# Mutations in a minibinder against a lipocalin-like protein from Maribacter

Target, a lipocalin-like protein from Maribacter: MKISISILLLFFLTCQKDDVFYDTPIDETGIVGEWLLKETYISPGGETDWKDVAEGHMYLFRSDGSFQKTATATTPGQTGDYEINENELILYVNNDTAKDTLGFNANFNDVKTILTLSPTYPNMCIEGCYYRYKKQ

Starting minibinder: QKYKIKKEPGAKLVKIILEPKPPNLPEKARFYVKYREKEKKYDARVIIPDENGIPKPEQIGDFVDTFEEALELVIEYIDEKYGPDYKIKLKPLQ

All structures, and all gains, losses and neutral effects described here, are computed rather than measured.

## Variant 1: P57T

Binder P57, in the fourth strand, rests against target Y92 and K99. Its replacement with threonine is predicted to weaken binding greatly. The variant cannot be placed reliably on the target. Proline restricts the backbone and offers a nonpolar ring to the tyrosine, and the more flexible, more polar threonine probably does neither as well. The starting sequence remains the working design.

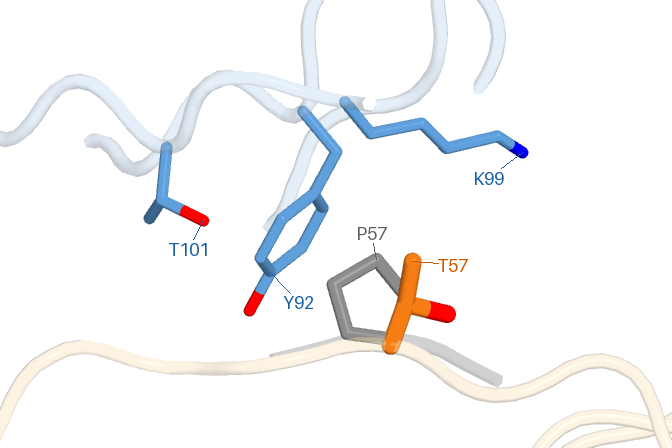
P57T near target Y92, K99 and T101, with the old side chain in gray, the new one in orange and target residues in blue. Throughout, dashed lines are the polar contacts of just the one model drawn; some don't hold up in repeat predictions, and the text doesn't count them.

## Variant 2: E27K

E27K reverses the charge of a binder loop residue that has no persistent contact with the target. The predicted effect is strongly negative, and the mutation is discarded. No dependable binding geometry emerges. The contacts do not explain this, although a disturbance of the binder's own electrostatics is possible.

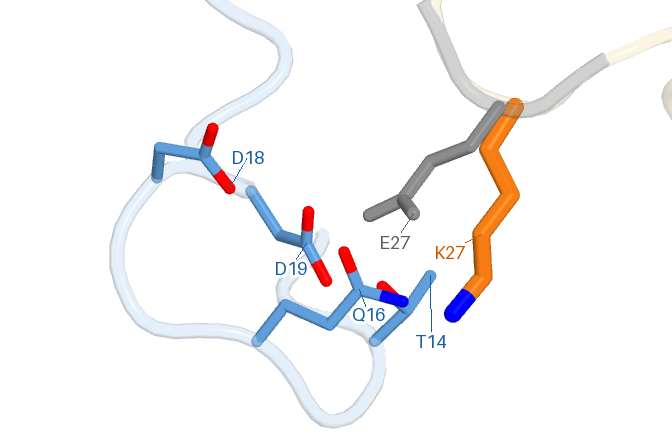
E27K shown with target T14, Q16, D18 and D19.

## Variant 3: P55V

In the fourth strand, binder P55 lies against target I90, Y92 and Y121, and its backbone forms a hydrogen bond with target T101. The valine variant is predicted to bind far worse and is not retained. Its position on the target is uncertain. Since valine is also small and nonpolar, the likely losses are the shape of the proline ring, which suits aromatic neighbors, and the backbone geometry that presents the hydrogen bond.

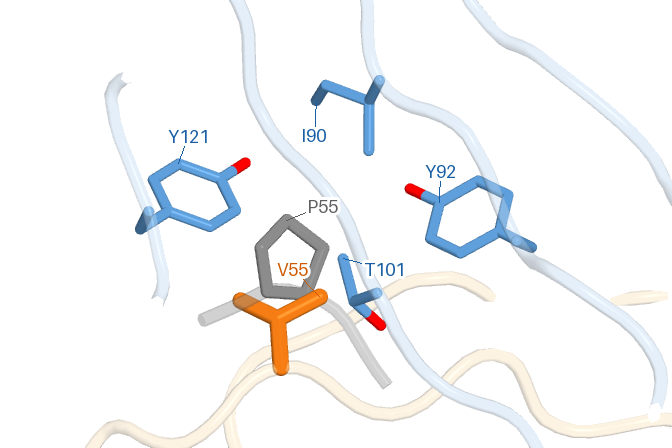
P55V among target I90, Y92, T101 and Y121.

## Variant 4: R30Y

Binder R30, in the second strand, lies along target E83, forms a salt bridge with it and donates a hydrogen bond to target Y92. With tyrosine here, the modelled interface deteriorates severely, so arginine stays. The variant has no well-defined pose. A neutral, rigid ring presumably cannot reproduce the reach and hydrogen-bonding geometry with which arginine engages the glutamate.

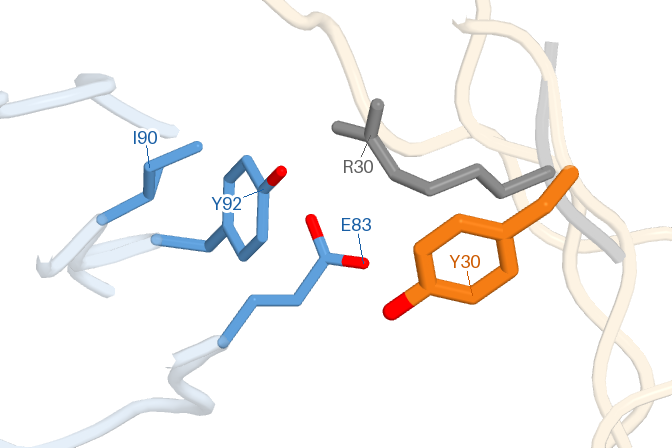
R30Y beside target E83, I90 and Y92.

## Variant 5: I54L

Binder I54, in the fourth strand, contacts target T101 and Y121. Exchanging it for its isomer leucine is predicted to be highly deleterious, and isoleucine is kept. No credible complex is obtained. Size and hydrophobicity are essentially unchanged, which points to shape: isoleucine branches at the β-carbon, a feature that favors strand conformations and may also suit this surface.

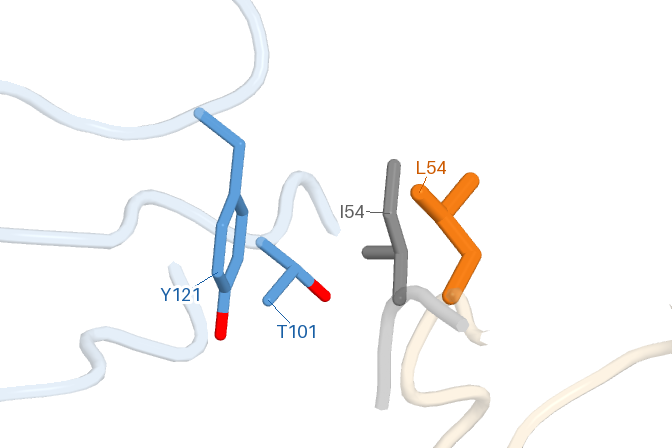
I54L next to target T101 and Y121.

## Variant 6: I47T

From the third strand, binder I47 makes a nonpolar contact with target Y92. Threonine at this position is predicted to weaken binding sharply and is rejected. The docking of the variant is unresolved. Threonine keeps the β-branch but is shorter and carries a hydroxyl, so it probably covers the tyrosine ring less well.

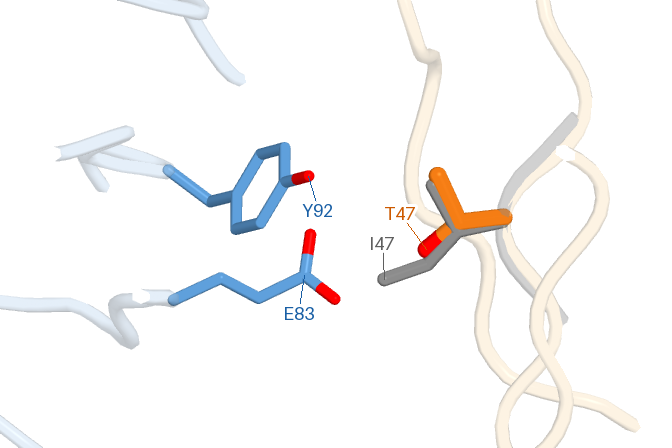
I47T shown with target E83 and Y92.

## Variant 7: K4E

Binder K4 sits in a loop near the N-terminus and makes no lasting contact with the target. The glutamate variant is predicted to bind better and becomes the working design. E4 has no lasting contact either, but the binder shifts: its K34 gains a hydrogen bond to the backbone of target D64, while its R45 loses a salt bridge to target D81. The benefit appears to be indirect, and this exchange of contacts does not clearly account for it.

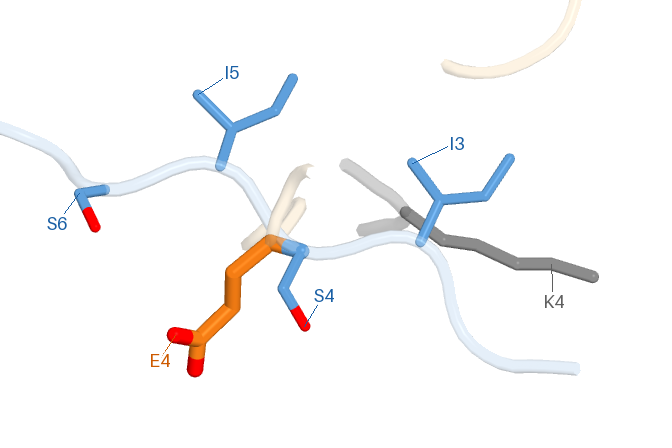
K4E shown with target I3, S4, I5 and S6.

## Variant 8: R30Y in the K4E background

In the working design, binder R30 retains its interactions with target E83 and Y92 and also touches target F21. The predicted effect of tyrosine is strongly negative, and it is not adopted. As before, the binder finds no reliable placement. The same result in both backgrounds suggests that an aromatic ring is a poor substitute for arginine opposite E83, even with a phenylalanine nearby.

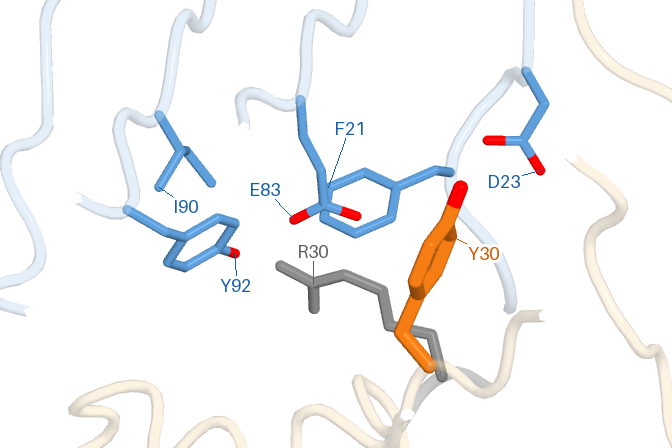
R30Y with target F21, D23, E83, I90 and Y92.

## Variant 9: L71W

L71 belongs to the binder's helix and does not consistently touch the target. On mutation to tryptophan, the modelled interface deteriorates markedly, so leucine is retained. W71 also stays clear of the target, but the pose changes. Binder K12 gains a contact with target P25, whereas binder Y32 loses its hydrogen bond and packing with target E83, and binder K34 loses its hydrogen bond to the backbone of target G65. The bulky indole may disturb the support that the helix gives to the binding strands.

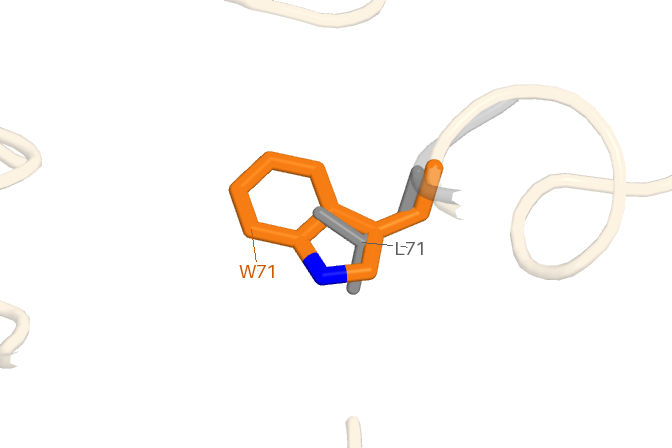
L71W on the binder, with no target residue close enough to be drawn.

## Variant 10: I47F

I47F places an aromatic ring at the third-strand position where the binder's isoleucine meets target Y92. This variant is predicted to bind much worse and is set aside. It yields no trustworthy pose. Taken with I47T, the result suggests that the site needs a nonpolar side chain of about isoleucine's size and shape, and that phenylalanine is too large or too flat.

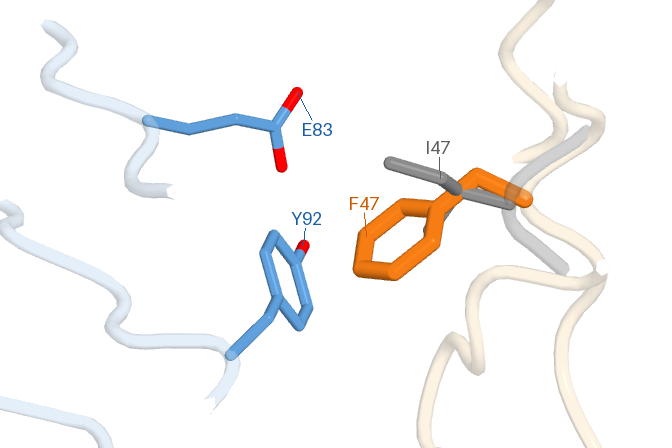
I47F beside target E83 and Y92.

## Variant 11: L13I

Binder L13, in the first strand, only grazes target I26 and D64. Isoleucine is predicted to be neutral, and the working design is unchanged. I13 settles against D64, while in the shifted pose binder K34 loses its hydrogen bond to the backbone of that same residue. These small changes may offset each other, or this peripheral position may simply accept either isomer.

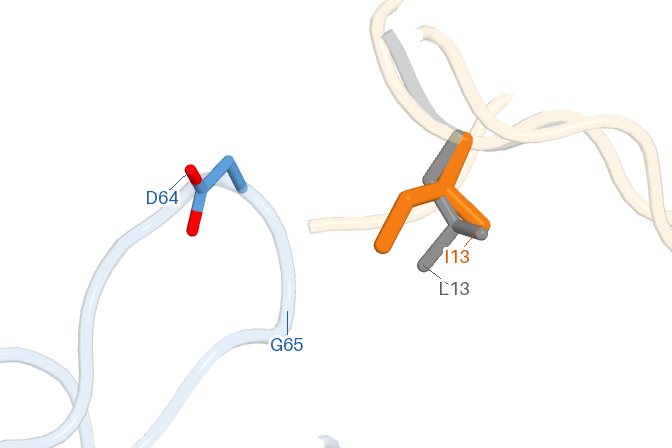
L13I near target D64 and G65.

## Variant 12: K12N

Binder K12, also in the first strand, has no stable target contact in the working design. Asparagine is predicted to weaken binding and is not carried forward. N12 brushes target D64, the pose moves, and binder K34 loses its hydrogen bond to the backbone of target G65. The contacts offer no firm explanation, but asparagine's low strand propensity or the removal of a positive charge near an acidic surface could contribute.

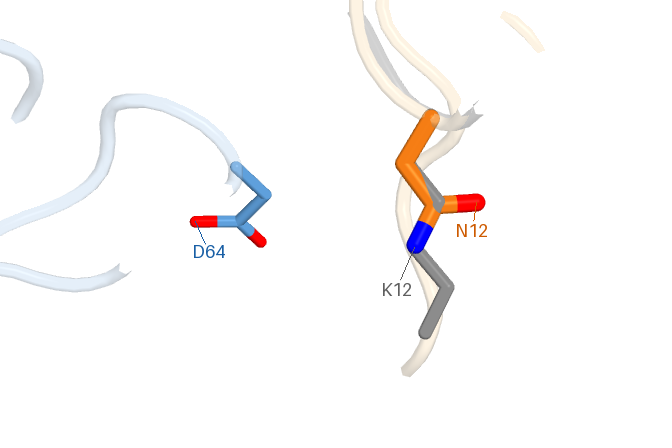
K12N next to target D64.

## Variant 13: K6L

K6L replaces a charged binder loop residue, which has no regular target partner, with a nonpolar one. Predicted binding is about the same, so lysine stays. L6 likewise has no regular partner, although the pose adjusts and the salt bridge between binder R45 and target D81 returns. Recovering that pair evidently does not guarantee an overall gain.

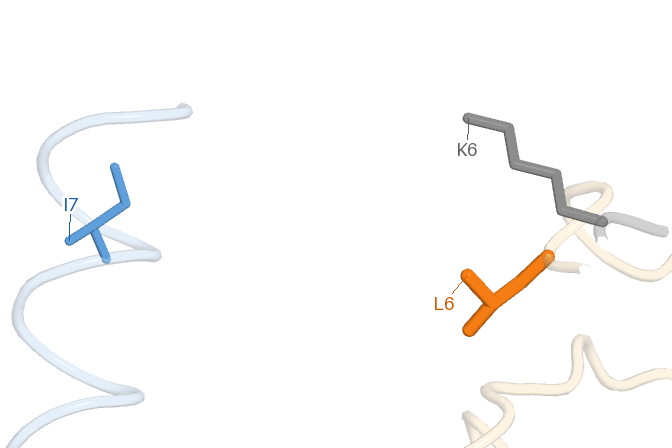
K6L shown with target I7.

## Variant 14: K56R

Binder K56 lies between P55 and P57 in the fourth strand and makes marginal contact with target T101. With arginine, the modelled interface improves, and the working design now carries K4E and K56R. R56 lightly touches both K99 and T101 of the target, and the pose shifts, with binder K34 losing its hydrogen bond to the G65 backbone. The broader guanidinium group may fit this edge better, but such faint contacts leave the cause open. The G65 hydrogen bond appears to be dispensable.

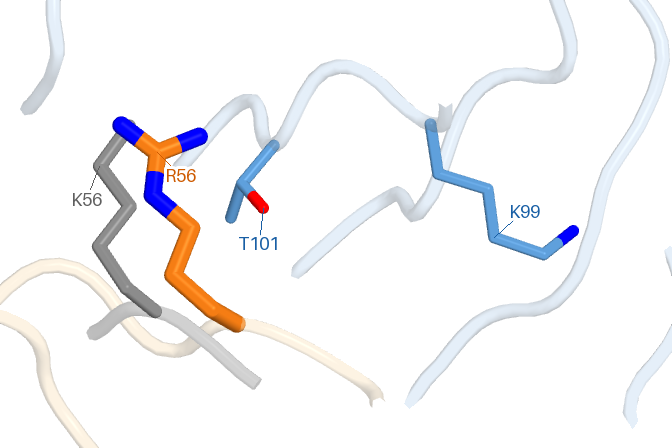
K56R beside target K99 and T101.

## Variant 15: R45E

In the current working design, binder R45 on the third strand forms a salt bridge with target D81 and also lies close to the like-charged target K99. Charge reversal to glutamate is predicted to be severely deleterious and is dropped. The variant has no convincing placement. Any attraction to K99 is probably outweighed by repulsion from D81, which binder K34 and R36 also engage. Because K4E was favorable despite losing the R45 salt bridge, the new negative charge may matter more than the missing pair.

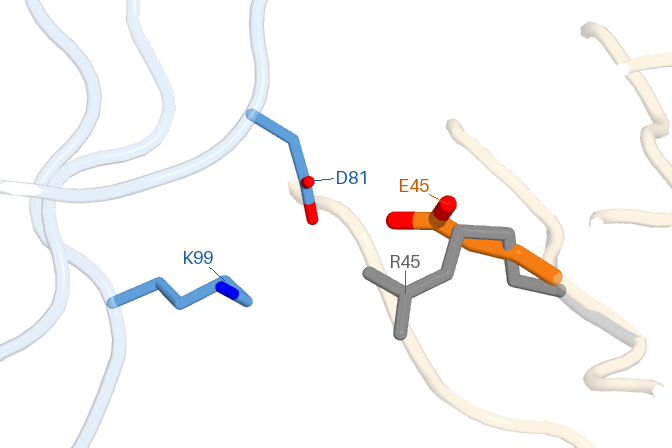
R45E with target D81 and K99.

## Variant 16: R30K

At this stage binder R30 lies against target E83 and forms a salt bridge with it. The lysine variant, which conserves the charge, is predicted to bind far worse, and arginine is again retained. K30 preserves both the packing and the salt bridge, though in a shifted pose, so the contacts alone do not explain the loss. Together with R30Y, this suggests a need for arginine's length and planar guanidinium group, beyond positive charge alone.

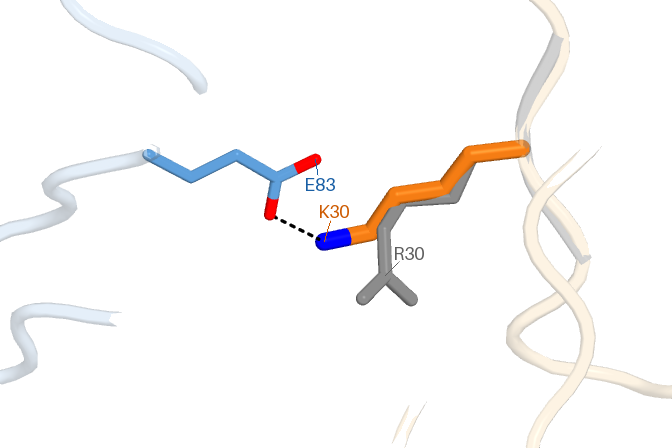
R30K opposite target E83.

## Variant 17: L93F

Binder L93, in the C-terminal loop, forms a backbone-to-backbone hydrogen bond with target I26. The predicted effect of phenylalanine is large and negative, so the working design keeps leucine. F93 contacts target D27 and S63, the hydrogen bond is lost, and the rearranged complex brings binder P9, V14 and F67 against target F21. The larger ring probably pulls the tail out of its backbone pairing, and the added nonpolar contacts do not compensate.

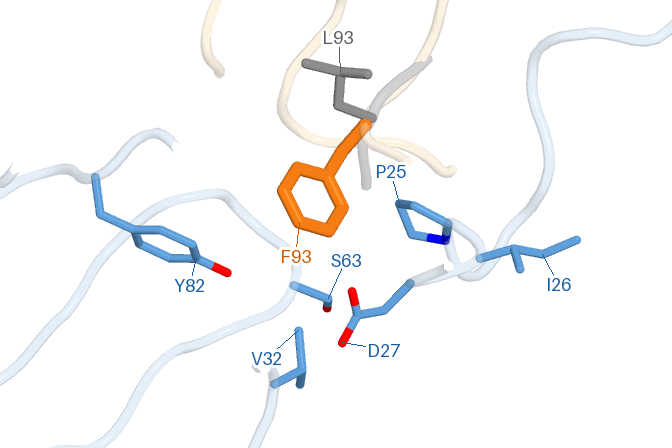
L93F with target P25, I26, D27, V32, S63 and Y82.

## Variant 18: I54V

Binder I54 now contacts target P122 as well as T101 and Y121. Shortening it to valine is predicted to weaken binding, and the mutation is not kept. V54 still meets T101 and Y121 in a shifted pose but no longer reaches P122. The penalty is milder than that of I54L, albeit in a different background, consistent with a site that favors both the β-branch and the full length of isoleucine.

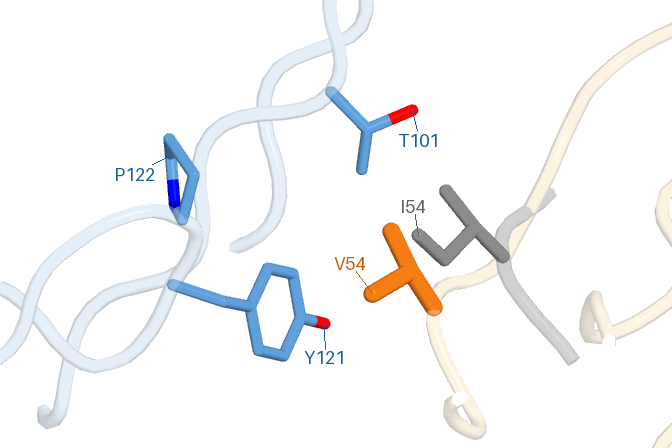
I54V against target T101, Y121 and P122.

## Final design

The best design overall carries K4E and K56R. It is predicted to bind far better than the starting minibinder, and its interface is modelled with confidence.

Final sequence: QKYEIKKEPGAKLVKIILEPKPPNLPEKARFYVKYREKEKKYDARVIIPDENGIPRPEQIGDFVDTFEEALELVIEYIDEKYGPDYKIKLKPLQ

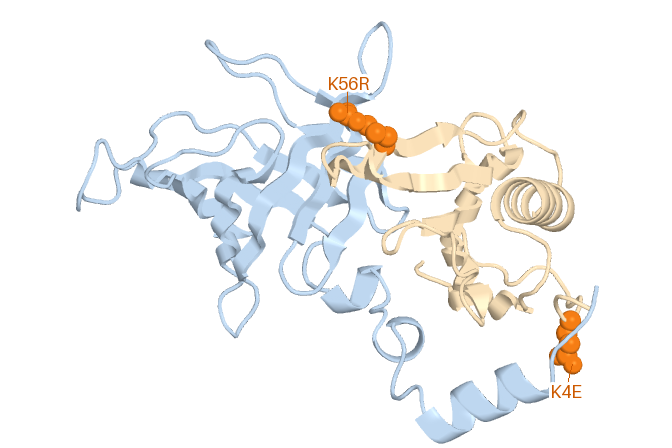
The final complex, with the target in pale blue, the binder in pale orange and the side chains changed by K4E and K56R as orange spheres.

## What the predictions favor against this target

The target surface formed by Y92, K99, T101, Y121 and P122 favors closely fitted nonpolar side chains. The binder supplies isoleucine at positions 47 and 54 and proline at 55 and 57, with a backbone hydrogen bond from P55 to T101. Every substitution tried at these positions is predicted to be deleterious, including conservative ones.

The acidic target residues E83 and D81 favor basic and hydrogen-bonding partners. Binder R30 and Y32 engage E83, and position 30 specifically prefers arginine over lysine or tyrosine. Binder K34, R36 and R45 pair with D81, and K34 also bonds to the backbone of target D64. Y32, K34 and R36 were not mutated, so their importance is inferred from contacts alone.

At the binder's C-terminus, L93 pairs with the backbone of target I26, flanked by K91 against target D23 and Q94 against target S63 and D64. The predicted gains come from outside these main contacts, with glutamate at position 4 and arginine at 56, while positions 6 and 13 tolerate the changes tried.

The predictions argue against a negative charge facing D81, bulky aromatics at binder positions 47, 71 and 93, and loss of either interface proline. They also disfavor E27K and K12N, so a residue without steady target contacts cannot be assumed free to change.